# Reshaping a minibinder against a Bacteroidota HMA domain-containing protein

The binder covers a hydrophobic helix near the N terminus of this Bacteroidota HMA domain-containing protein, the loop after it, and a more polar patch beside the C-terminal tail. All structures and binding effects here are computed predictions, not experimental findings.

Target sequence: MKKASSVFLIVLFIISCNKIKPETRTISKTDKDSLLVVAVPKAGCQNCQKVIEGGLVDLKGVKQTILNLHTKEVSIVYNPEITNSNTLENTVKHLAHKIPCK

Starting binder, 75 residues in three helices: SEEYEKMLYAASRAQVLEIIDELGGGATYDSIEAAFNAEVDKALSFLSKKQAKDLAEDVELIFNDVMFDLRDAYQ

Backbone model:
């Protein structure tokens, strides 16, 4: 009980000079691609990233998806001849109901 | 680094489990979060502004993963 709390505080102090690295993947799109950025305010964990990115990446016309855990925004590179922003936004809303964060 | 994230996760998970045990069978996401944040705030008070900001951001990310992993253990 208090022993675990003391260990927690000691570990936090010891590791406090560190930082989880920010998103390093970059958007890569051609002139024929469109970019959609959708806010997912509840998407603050790696499990959220897996659910959102996994649900989008296999959709027809989607070329790249990146959920930034710090900004809580998913960037979607897509071919507008195959899909559209409304379809993608609706899919993001659906996936957002499946993520674990409050 | 990967080792930093593993240490932060392990420490956070242990703290959440202790909080759940202390709260008994009625632990909720909100009650766990409040108790957990109270412990984090103690550590933040000893850090520079930059260290505190970085740690608070990282702990929030890790806490959300811990709460997902432990979702069967609370209301």
């Amino acid at each position: 009980m208090k022993k675990a709390s003391s260990v927690f505080l000691i570990v936090l102090f010891i590791i406090s000079c560190n930082k989880i690295k920010p998103e390093t993947r970059t958007i890569s799109k051609t002139d024929k691609d469109s970019l959609l950025v959708v806010a997912v305010p509840k998407a603050g964990c790696q499990n959220c990233q897996k659910v959102i990115e996994g649900g989008l990446v296999d959709l027809k016309g989607v070329k790249q998806t990146i959920l930034n855990l710090h900004t809580k925004e998913v960037s979607i590179v897509y071919n507008p001849e195959i899909t559209n922003s409304n379809t993608l936004e609706n899919t993001v809303k659906h996936l957002a109901h499946k993520i674990p964060c409050k | 680094s990967e080792e930093y994230e593993k240490m932060l996760y392990a420490a956070s998970r242990a703290q959440v489990l202790e909080i759940i045990d202390e709260l008994g069978g009625g632990a909720t996401y909100d009650s766990i979060e409040a108790a957990f944040n109270a412990e984090v705030d103690k550590a933040l008070s000893f850090l520079s502004k930059k260290q505190a900001k970085d740690l608070a951001e990282d702990v929030e990310l890790i806490f959300n993963d811990v709460m997902f992993d432990l979702r069967d253990a609370y209301q």

Each step makes substitutions in the best binder so far, called the reference, and is compared with it. Residues belong to the binder unless marked as the target's.

## Step 1: leucine in place of Lys42, tryptophan of Asp58, serine of Asn64, aspartate of Phe68

Lys42 touches target Leu9, while Asp58 forms a salt bridge with target Lys19 and a hydrogen bond to the target's Ile20 backbone. Asn64 hydrogen-bonds to target Gly44, and Phe68 rests against target Asn47 and Pro100. The variant ranks lower and is dropped. It has no reliable pose, but losing polar and aromatic contacts together could explain the result.

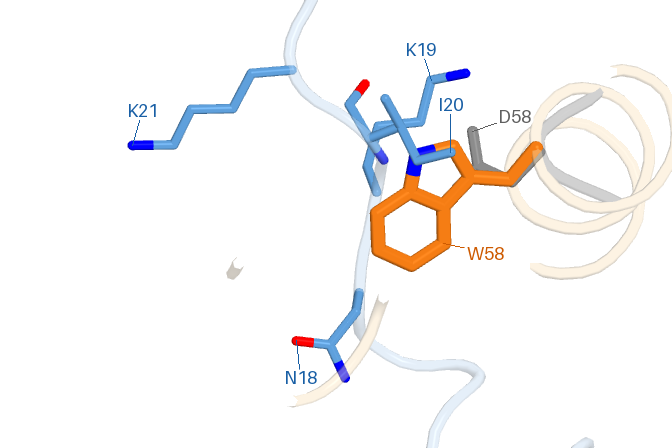
Tryptophan (orange) in place of Asp58 (gray), overlaid on the reference pose near target Lys19 and Ile20 (blue). These views use one predicted model apiece and draw its polar contacts as dashes; the discussion ignores those that don't recur across predictions.

## Step 2: arginine in place of Glu18, alanine of Glu39, glutamate of Asp54, histidine of Phe68

Glu18 hydrogen-bonds to the target's N-terminal backbone and Glu39 to target Ser5. Asp54 touches target Lys19, and Phe68 meets target Pro100. Predicted affinity is lower, so the starting design stays. The binding geometry is uncertain, though arginine and alanine cannot accept hydrogen bonds as the glutamate side chains can.

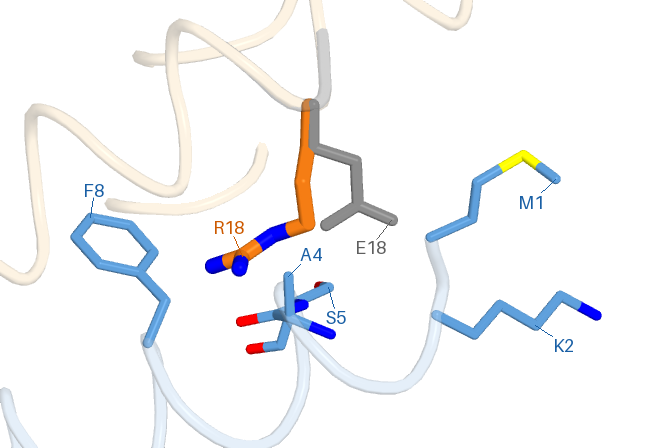
Arginine in place of Glu18, overlaid on the reference pose near target Met1 and Lys2.

## Step 3: leucine in place of Met7, glutamate of Gln15

In helix 1, Met7 touches target Ile15, and Gln15 contacts target Ser5 and Phe8. This pair ranks higher and becomes the reference. Leu7 reaches target Val11 as well, and Glu15 adds a hydrogen bond to the target's Ser5 side chain as Glu39 loses its own. Either the wider hydrophobic coverage or the new bond may be responsible.

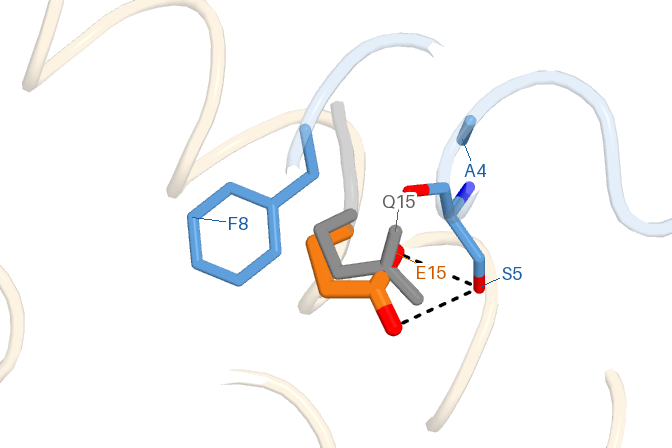
Glutamate in place of Gln15, with target Ala4, Ser5 and Phe8.

## Step 4: serine in place of Ala11, leucine of Phe36, asparagine of Glu60, tyrosine of Asp65

Ala11 and Phe36 contact target Phe8, Glu60 pairs with target Lys72, and Asp65 hydrogen-bonds to the backbone of target Gln46 and Asn47. The design ranks far worse and is discarded. It cannot be placed confidently, but tyrosine probably cannot reproduce a compact carboxylate's backbone bonds.

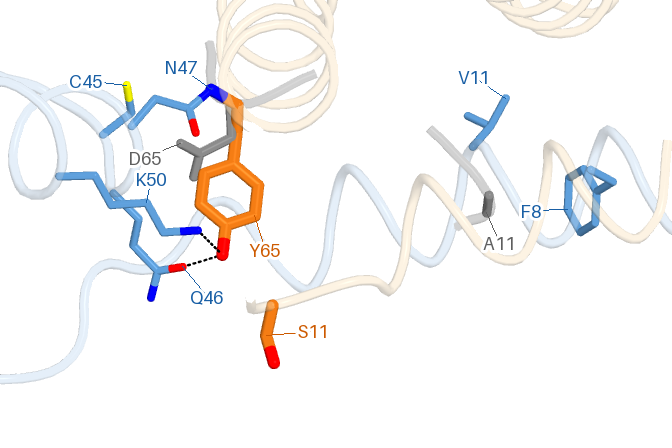
Tyrosine in place of Asp65 and serine in place of Ala11, with target Phe8, Gln46 and Asn47.

## Step 5: threonine in place of Glu5, valine of Ala43, arginine of Asn64

Glu5 hydrogen-bonds to target Gln46, Ala43 in helix 2 touches target Leu12, and Asn64 in helix 3 lies against target Gly44 and Cys45. Expected to be a stronger binder, this variant is carried forward.

Val43 spans target Leu9, Leu12 and Phe13. Arg64 reaches target Cys101 and hydrogen-bonds to the backbone of target Pro41 and Lys42. These gains plausibly outweigh Thr5's minimal contact and the loss of Glu60's salt bridge.

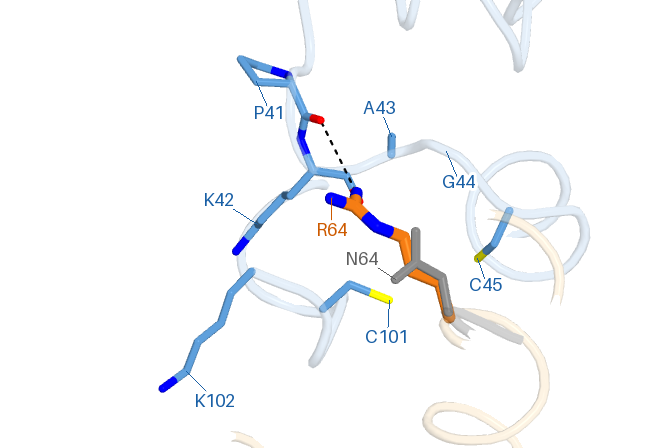
Arginine in place of Asn64, with target Pro41, Lys42 and Cys101.

## Step 6: arginine in place of Leu55, tyrosine of Asp58, threonine of Leu61, alanine of Phe68

Along helix 3, these residues touch target Leu12, Lys19, Leu69 and Pro100 respectively, among others. Predicted affinity is much lower, and the reference stands. No dependable pose emerges. A charge facing the target's hydrophobic helix and smaller side chains at 61 and 68 are all possible causes.

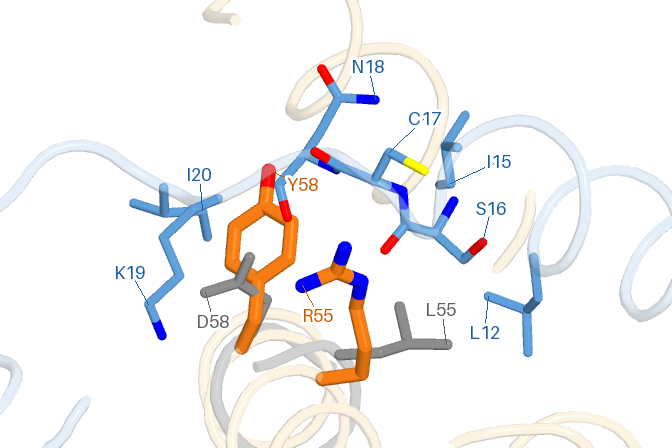
Arginine in place of Leu55 and tyrosine in place of Asp58, overlaid on the reference pose near target Leu12 and Lys19.

## Step 7: isoleucine in place of Lys42, phenylalanine of Leu55, glutamate of Arg71, tryptophan of Tyr74

Lys42 meets target Leu9 and Leu55 meets target Leu12. Arg71 has no consistent partner, and Tyr74 only grazes target Pro100. The combination ranks better and takes over as the reference.

Ile42 offers target Leu9 a fully nonpolar neighbor, Phe55 extends to target Ser16, and both Glu71 and Trp74 contact target Pro100. Aromatic rings often sit well against proline, though the gain cannot be assigned to one substitution.

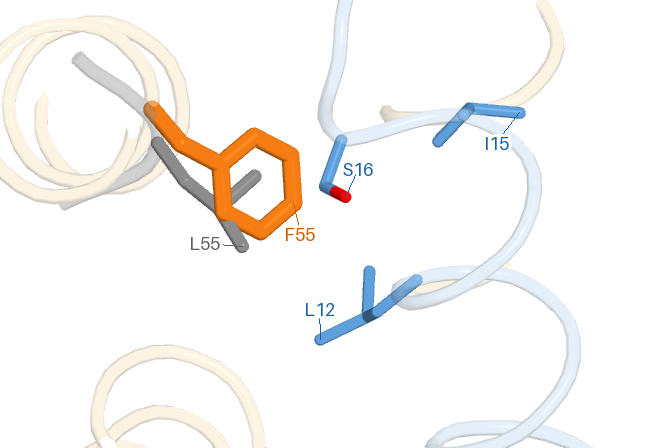
Phenylalanine in place of Leu55, with target Leu12, Ile15 and Ser16.

## Step 8: aspartate in place of Glu2, leucine of Val59, proline of Asp72, leucine of Ala73

None of the four original residues contacts the target steadily. The variant ranks higher, and all four substitutions are kept. Only Leu59 reaches the target, at its Leu12, while nearby Phe55 gains target Ile15. Leucine's extra carbon may fill a gap there; the contacts reveal no role for the other three.

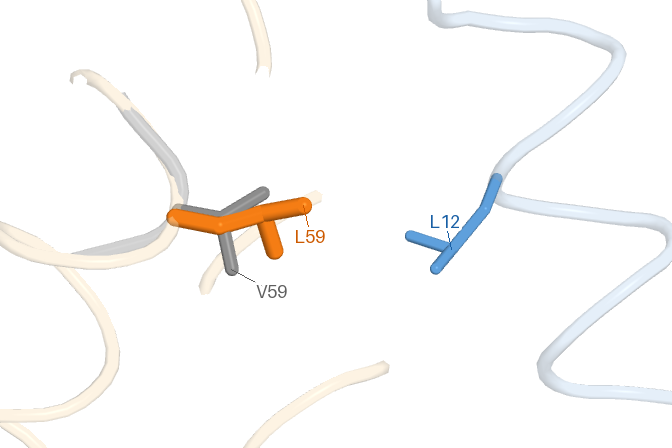
Leucine in place of Val59, with target Leu12.

## Step 9: methionine in place of Phe55, glutamine of both Phe68 and Asp69

Phe55 covers target Leu12, Ile15 and Ser16, and Phe68 covers target Asn47, Val51 and Pro100. Asp69 hydrogen-bonds to target Asn47. This design is expected to be a much weaker binder and is set aside. Its pose is unresolved, but flexible chains may be poor replacements for two broad rings.

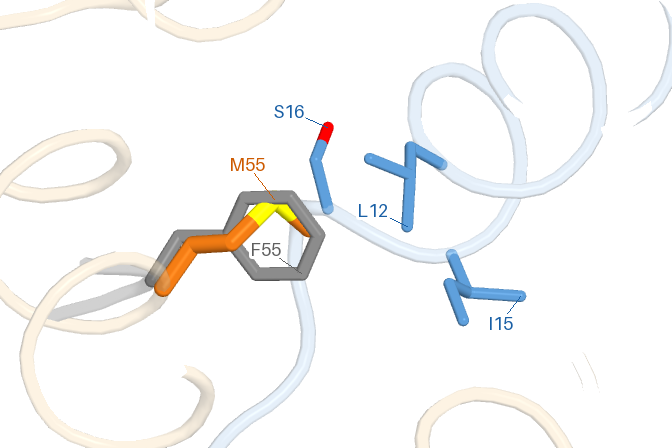
Methionine in place of Phe55, overlaid on the reference pose near target Leu12, Ile15 and Ser16.

## Step 10: isoleucine in place of both Glu15 and Phe55, lysine of Glu22, tryptophan of Phe68

Glu15 hydrogen-bonds to target Ser5, Glu22 brushes target Lys2, and the phenylalanines sit as in step 9. The result ranks far lower, leaving the reference unchanged.

Trp68 reaches further, adding target Cys45, Cys48, Ile99 and Cys101. However, binder Ile15 cannot make glutamate's hydrogen bond, Ile55 keeps only target Ser16, and helix 2 loses target Phe13. Extra contact at one end apparently fails to offset these losses.

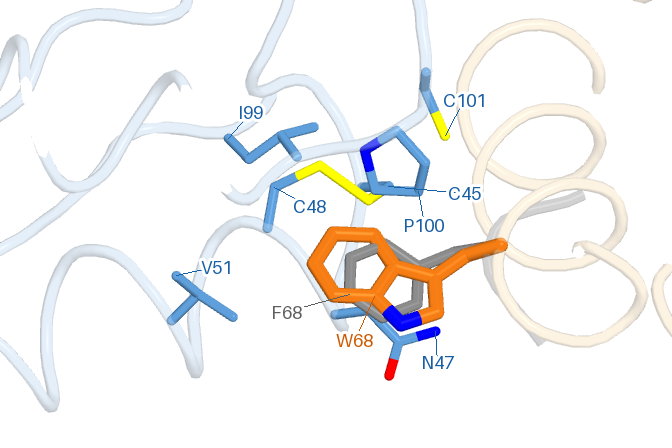
Tryptophan in place of Phe68, with target Asn47, Val51 and Pro100.

## Step 11: phenylalanine in place of Leu8, glutamate of Arg64

Leu8 touches target Ile15, and Arg64 lies along target Gly44, Cys45 and Cys101. Predicted affinity falls sharply, so neither substitution is kept. Without a trustworthy pose the cause is unclear: the ring may crowd the target helix, or glutamate may be repelled by backbone carbonyls.

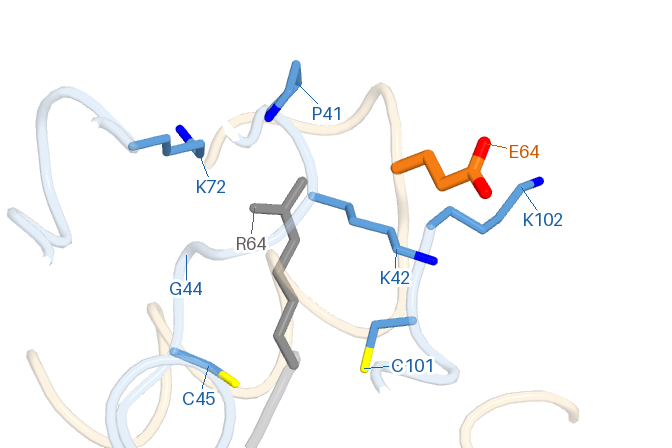
Glutamate in place of Arg64, overlaid on the reference pose near target Gly44, Cys45 and Cys101.

## Step 12: aspartate in place of Glu15, phenylalanine of Leu47, serine of Asp58, methionine of Phe68

Glu15 and Asp58 hydrogen-bond to target Ser5 and Ile20 respectively. Leu47, in a loop, touches target Ser16, and Phe68 meets target Pro100. The variant ranks much worse and is dropped. Its placement is uncertain, but shorter side chains at 15 and 58 may not reach their partners.

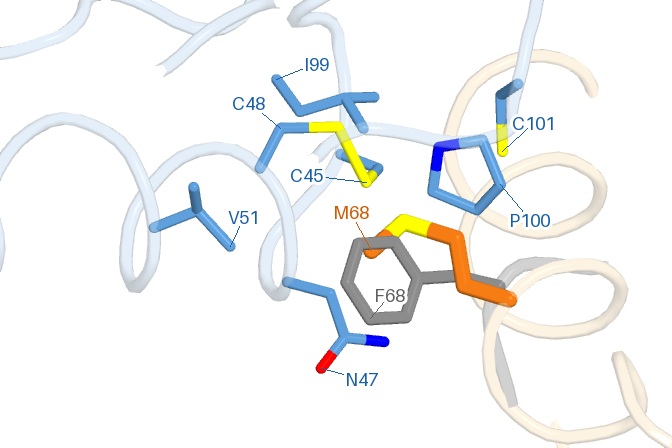
Methionine in place of Phe68, overlaid on the reference pose near target Asn47, Val51 and Pro100.

## Step 13: asparagine in place of Leu7, alanine of Leu8, tryptophan of Phe36, leucine of Phe68

Both leucines contact target Ile15, Phe36 meets target Phe8, and Phe68 meets target Val51 and Pro100. A far weaker binder is predicted, and the reference holds. No clear pose is available, although stripping hydrophobic surface from helix 1 is a likely contributor.

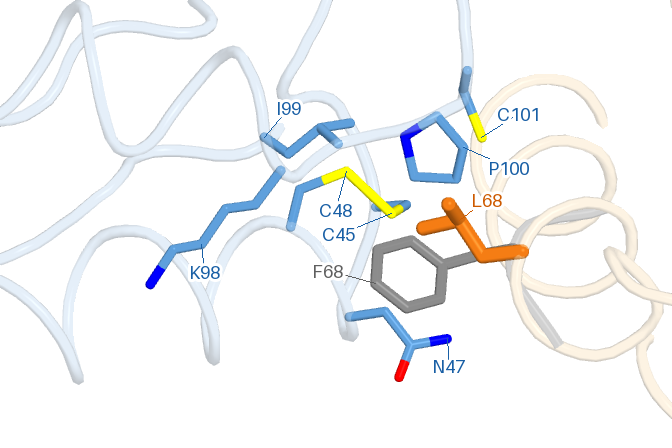
Leucine in place of Phe68, overlaid on the reference pose near target Asn47 and Pro100.

## Step 14: alanine in place of both Val43 and Ile62, leucine of Phe55

Val43 and Phe55 share target Leu12, while Ile62 touches target Ile20. This set ranks far lower and is not retained. The complex cannot be modelled confidently, but every substitution shrinks a nonpolar side chain, which probably leaves gaps.

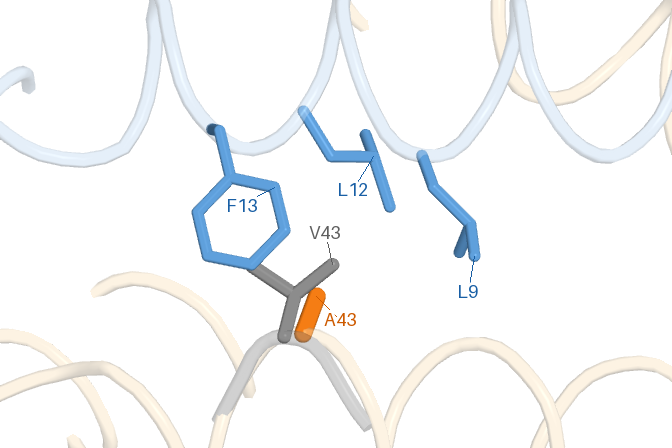
Alanine in place of Val43, overlaid on the reference pose near target Leu9, Leu12 and Phe13.

## Step 15: glycine in place of Glu15, aspartate of Glu22, glutamine of Glu39, lysine of Glu71

Glu15 bonds to target Ser5, Glu22 skims target Lys2, Glu39 touches target Phe8, and Glu71 meets target Pro100. With much lower predicted affinity, the variant is discarded. It yields no reliable geometry. Glycine removes a hydrogen-bonding side chain and may also loosen helix 1.

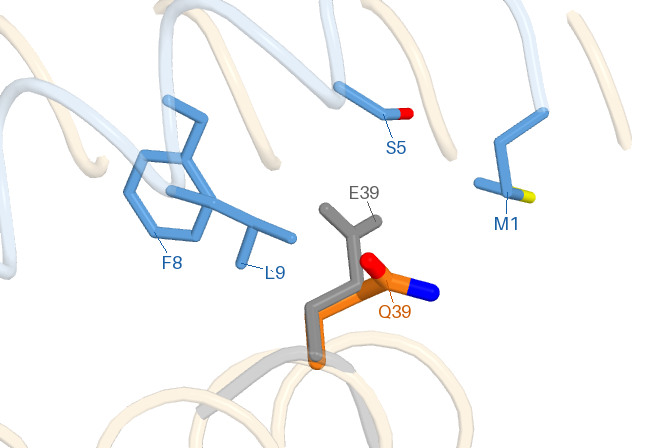
Glutamine in place of Glu39, overlaid on the reference pose near target Ser5, Phe8 and Leu9.

## Step 16: histidine in place of Tyr4, phenylalanine of Leu8, aspartate of Glu57

Tyr4 spans target Ile15, Asn18, Lys19 and Ile20. Leu8 also touches target Ile15, while Glu57 hardly reaches the target. The design ranks far worse, so the reference remains. The pose is uncertain, but Phe8 in the binder also accompanies the drop in step 11, suggesting that a ring fits poorly there.

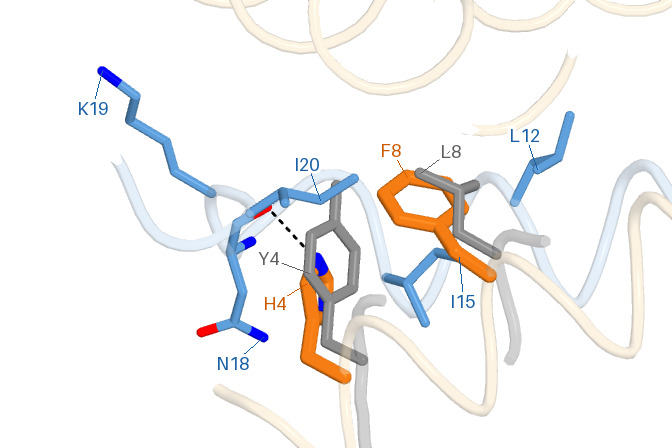
Histidine in place of Tyr4 and phenylalanine in place of Leu8, with target Ile15, Lys19 and Ile20.

## Step 17: methionine in place of Ala11, glycine of Ser12

Ala11 sits against target Phe8, which Ser12 only brushes. The pair ranks lower and is not adopted. Met11 contacts target Val11 instead, and Leu7 and Leu8 both lose target Ile15, although new contacts form elsewhere. The bulkier side chain may shift helix 1.

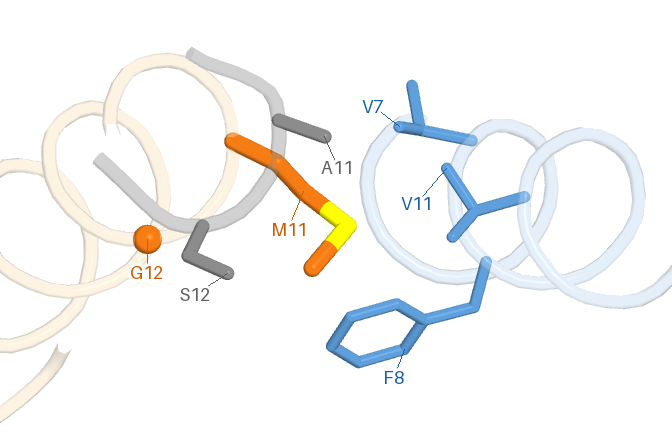
Methionine in place of Ala11 and glycine in place of Ser12, with target Val7, Phe8 and Val11.

## What this target wants from a binder

The best design comes from step 8 and includes the substitutions of steps 3, 5 and 7. It ranks far higher than the start, with a confidently predicted interface.

Final sequence: SDEYTKLLYAASRAEVLEIIDELGGGATYDSIEAAFNAEVDIVLSFLSKKQAKDFAEDLELIFRDVMFDLEPLWQ

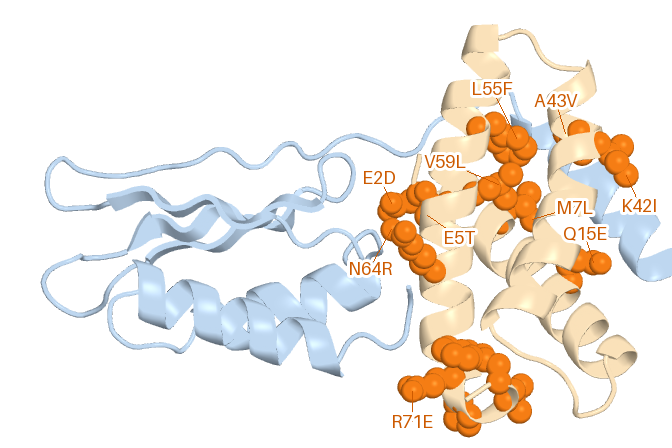
The final complex, with the target pale blue, the binder pale orange and side chains that differ from the start as orange spheres.

The predictions favor close nonpolar coverage of the target's N-terminal helix. Val43, Phe55 and Leu59 surround target Leu12; Tyr4, Leu7 and Leu8 cover target Ile15; and Phe36 and a small Ala11 meet target Phe8.

At the polar sites they favor carboxylates: Glu15 for target Ser5, Asp58 for the target's Lys19 and Ile20 loop, and Asp65 for the backbone of target Gln46 and Asn47. Near the target's tail, they favor a long Arg64 and the rings of Phe68 and Trp74.

They disfavor shrinking the hydrophobic contacts, adding bulk at binder positions 8 and 11, and placing a charge at 55 or an acid at 64. Every variant that replaces Asp58 or Phe68 also ranks lower. Because all substitutions come in groups, these preferences are inferences from combinations, not isolated effects.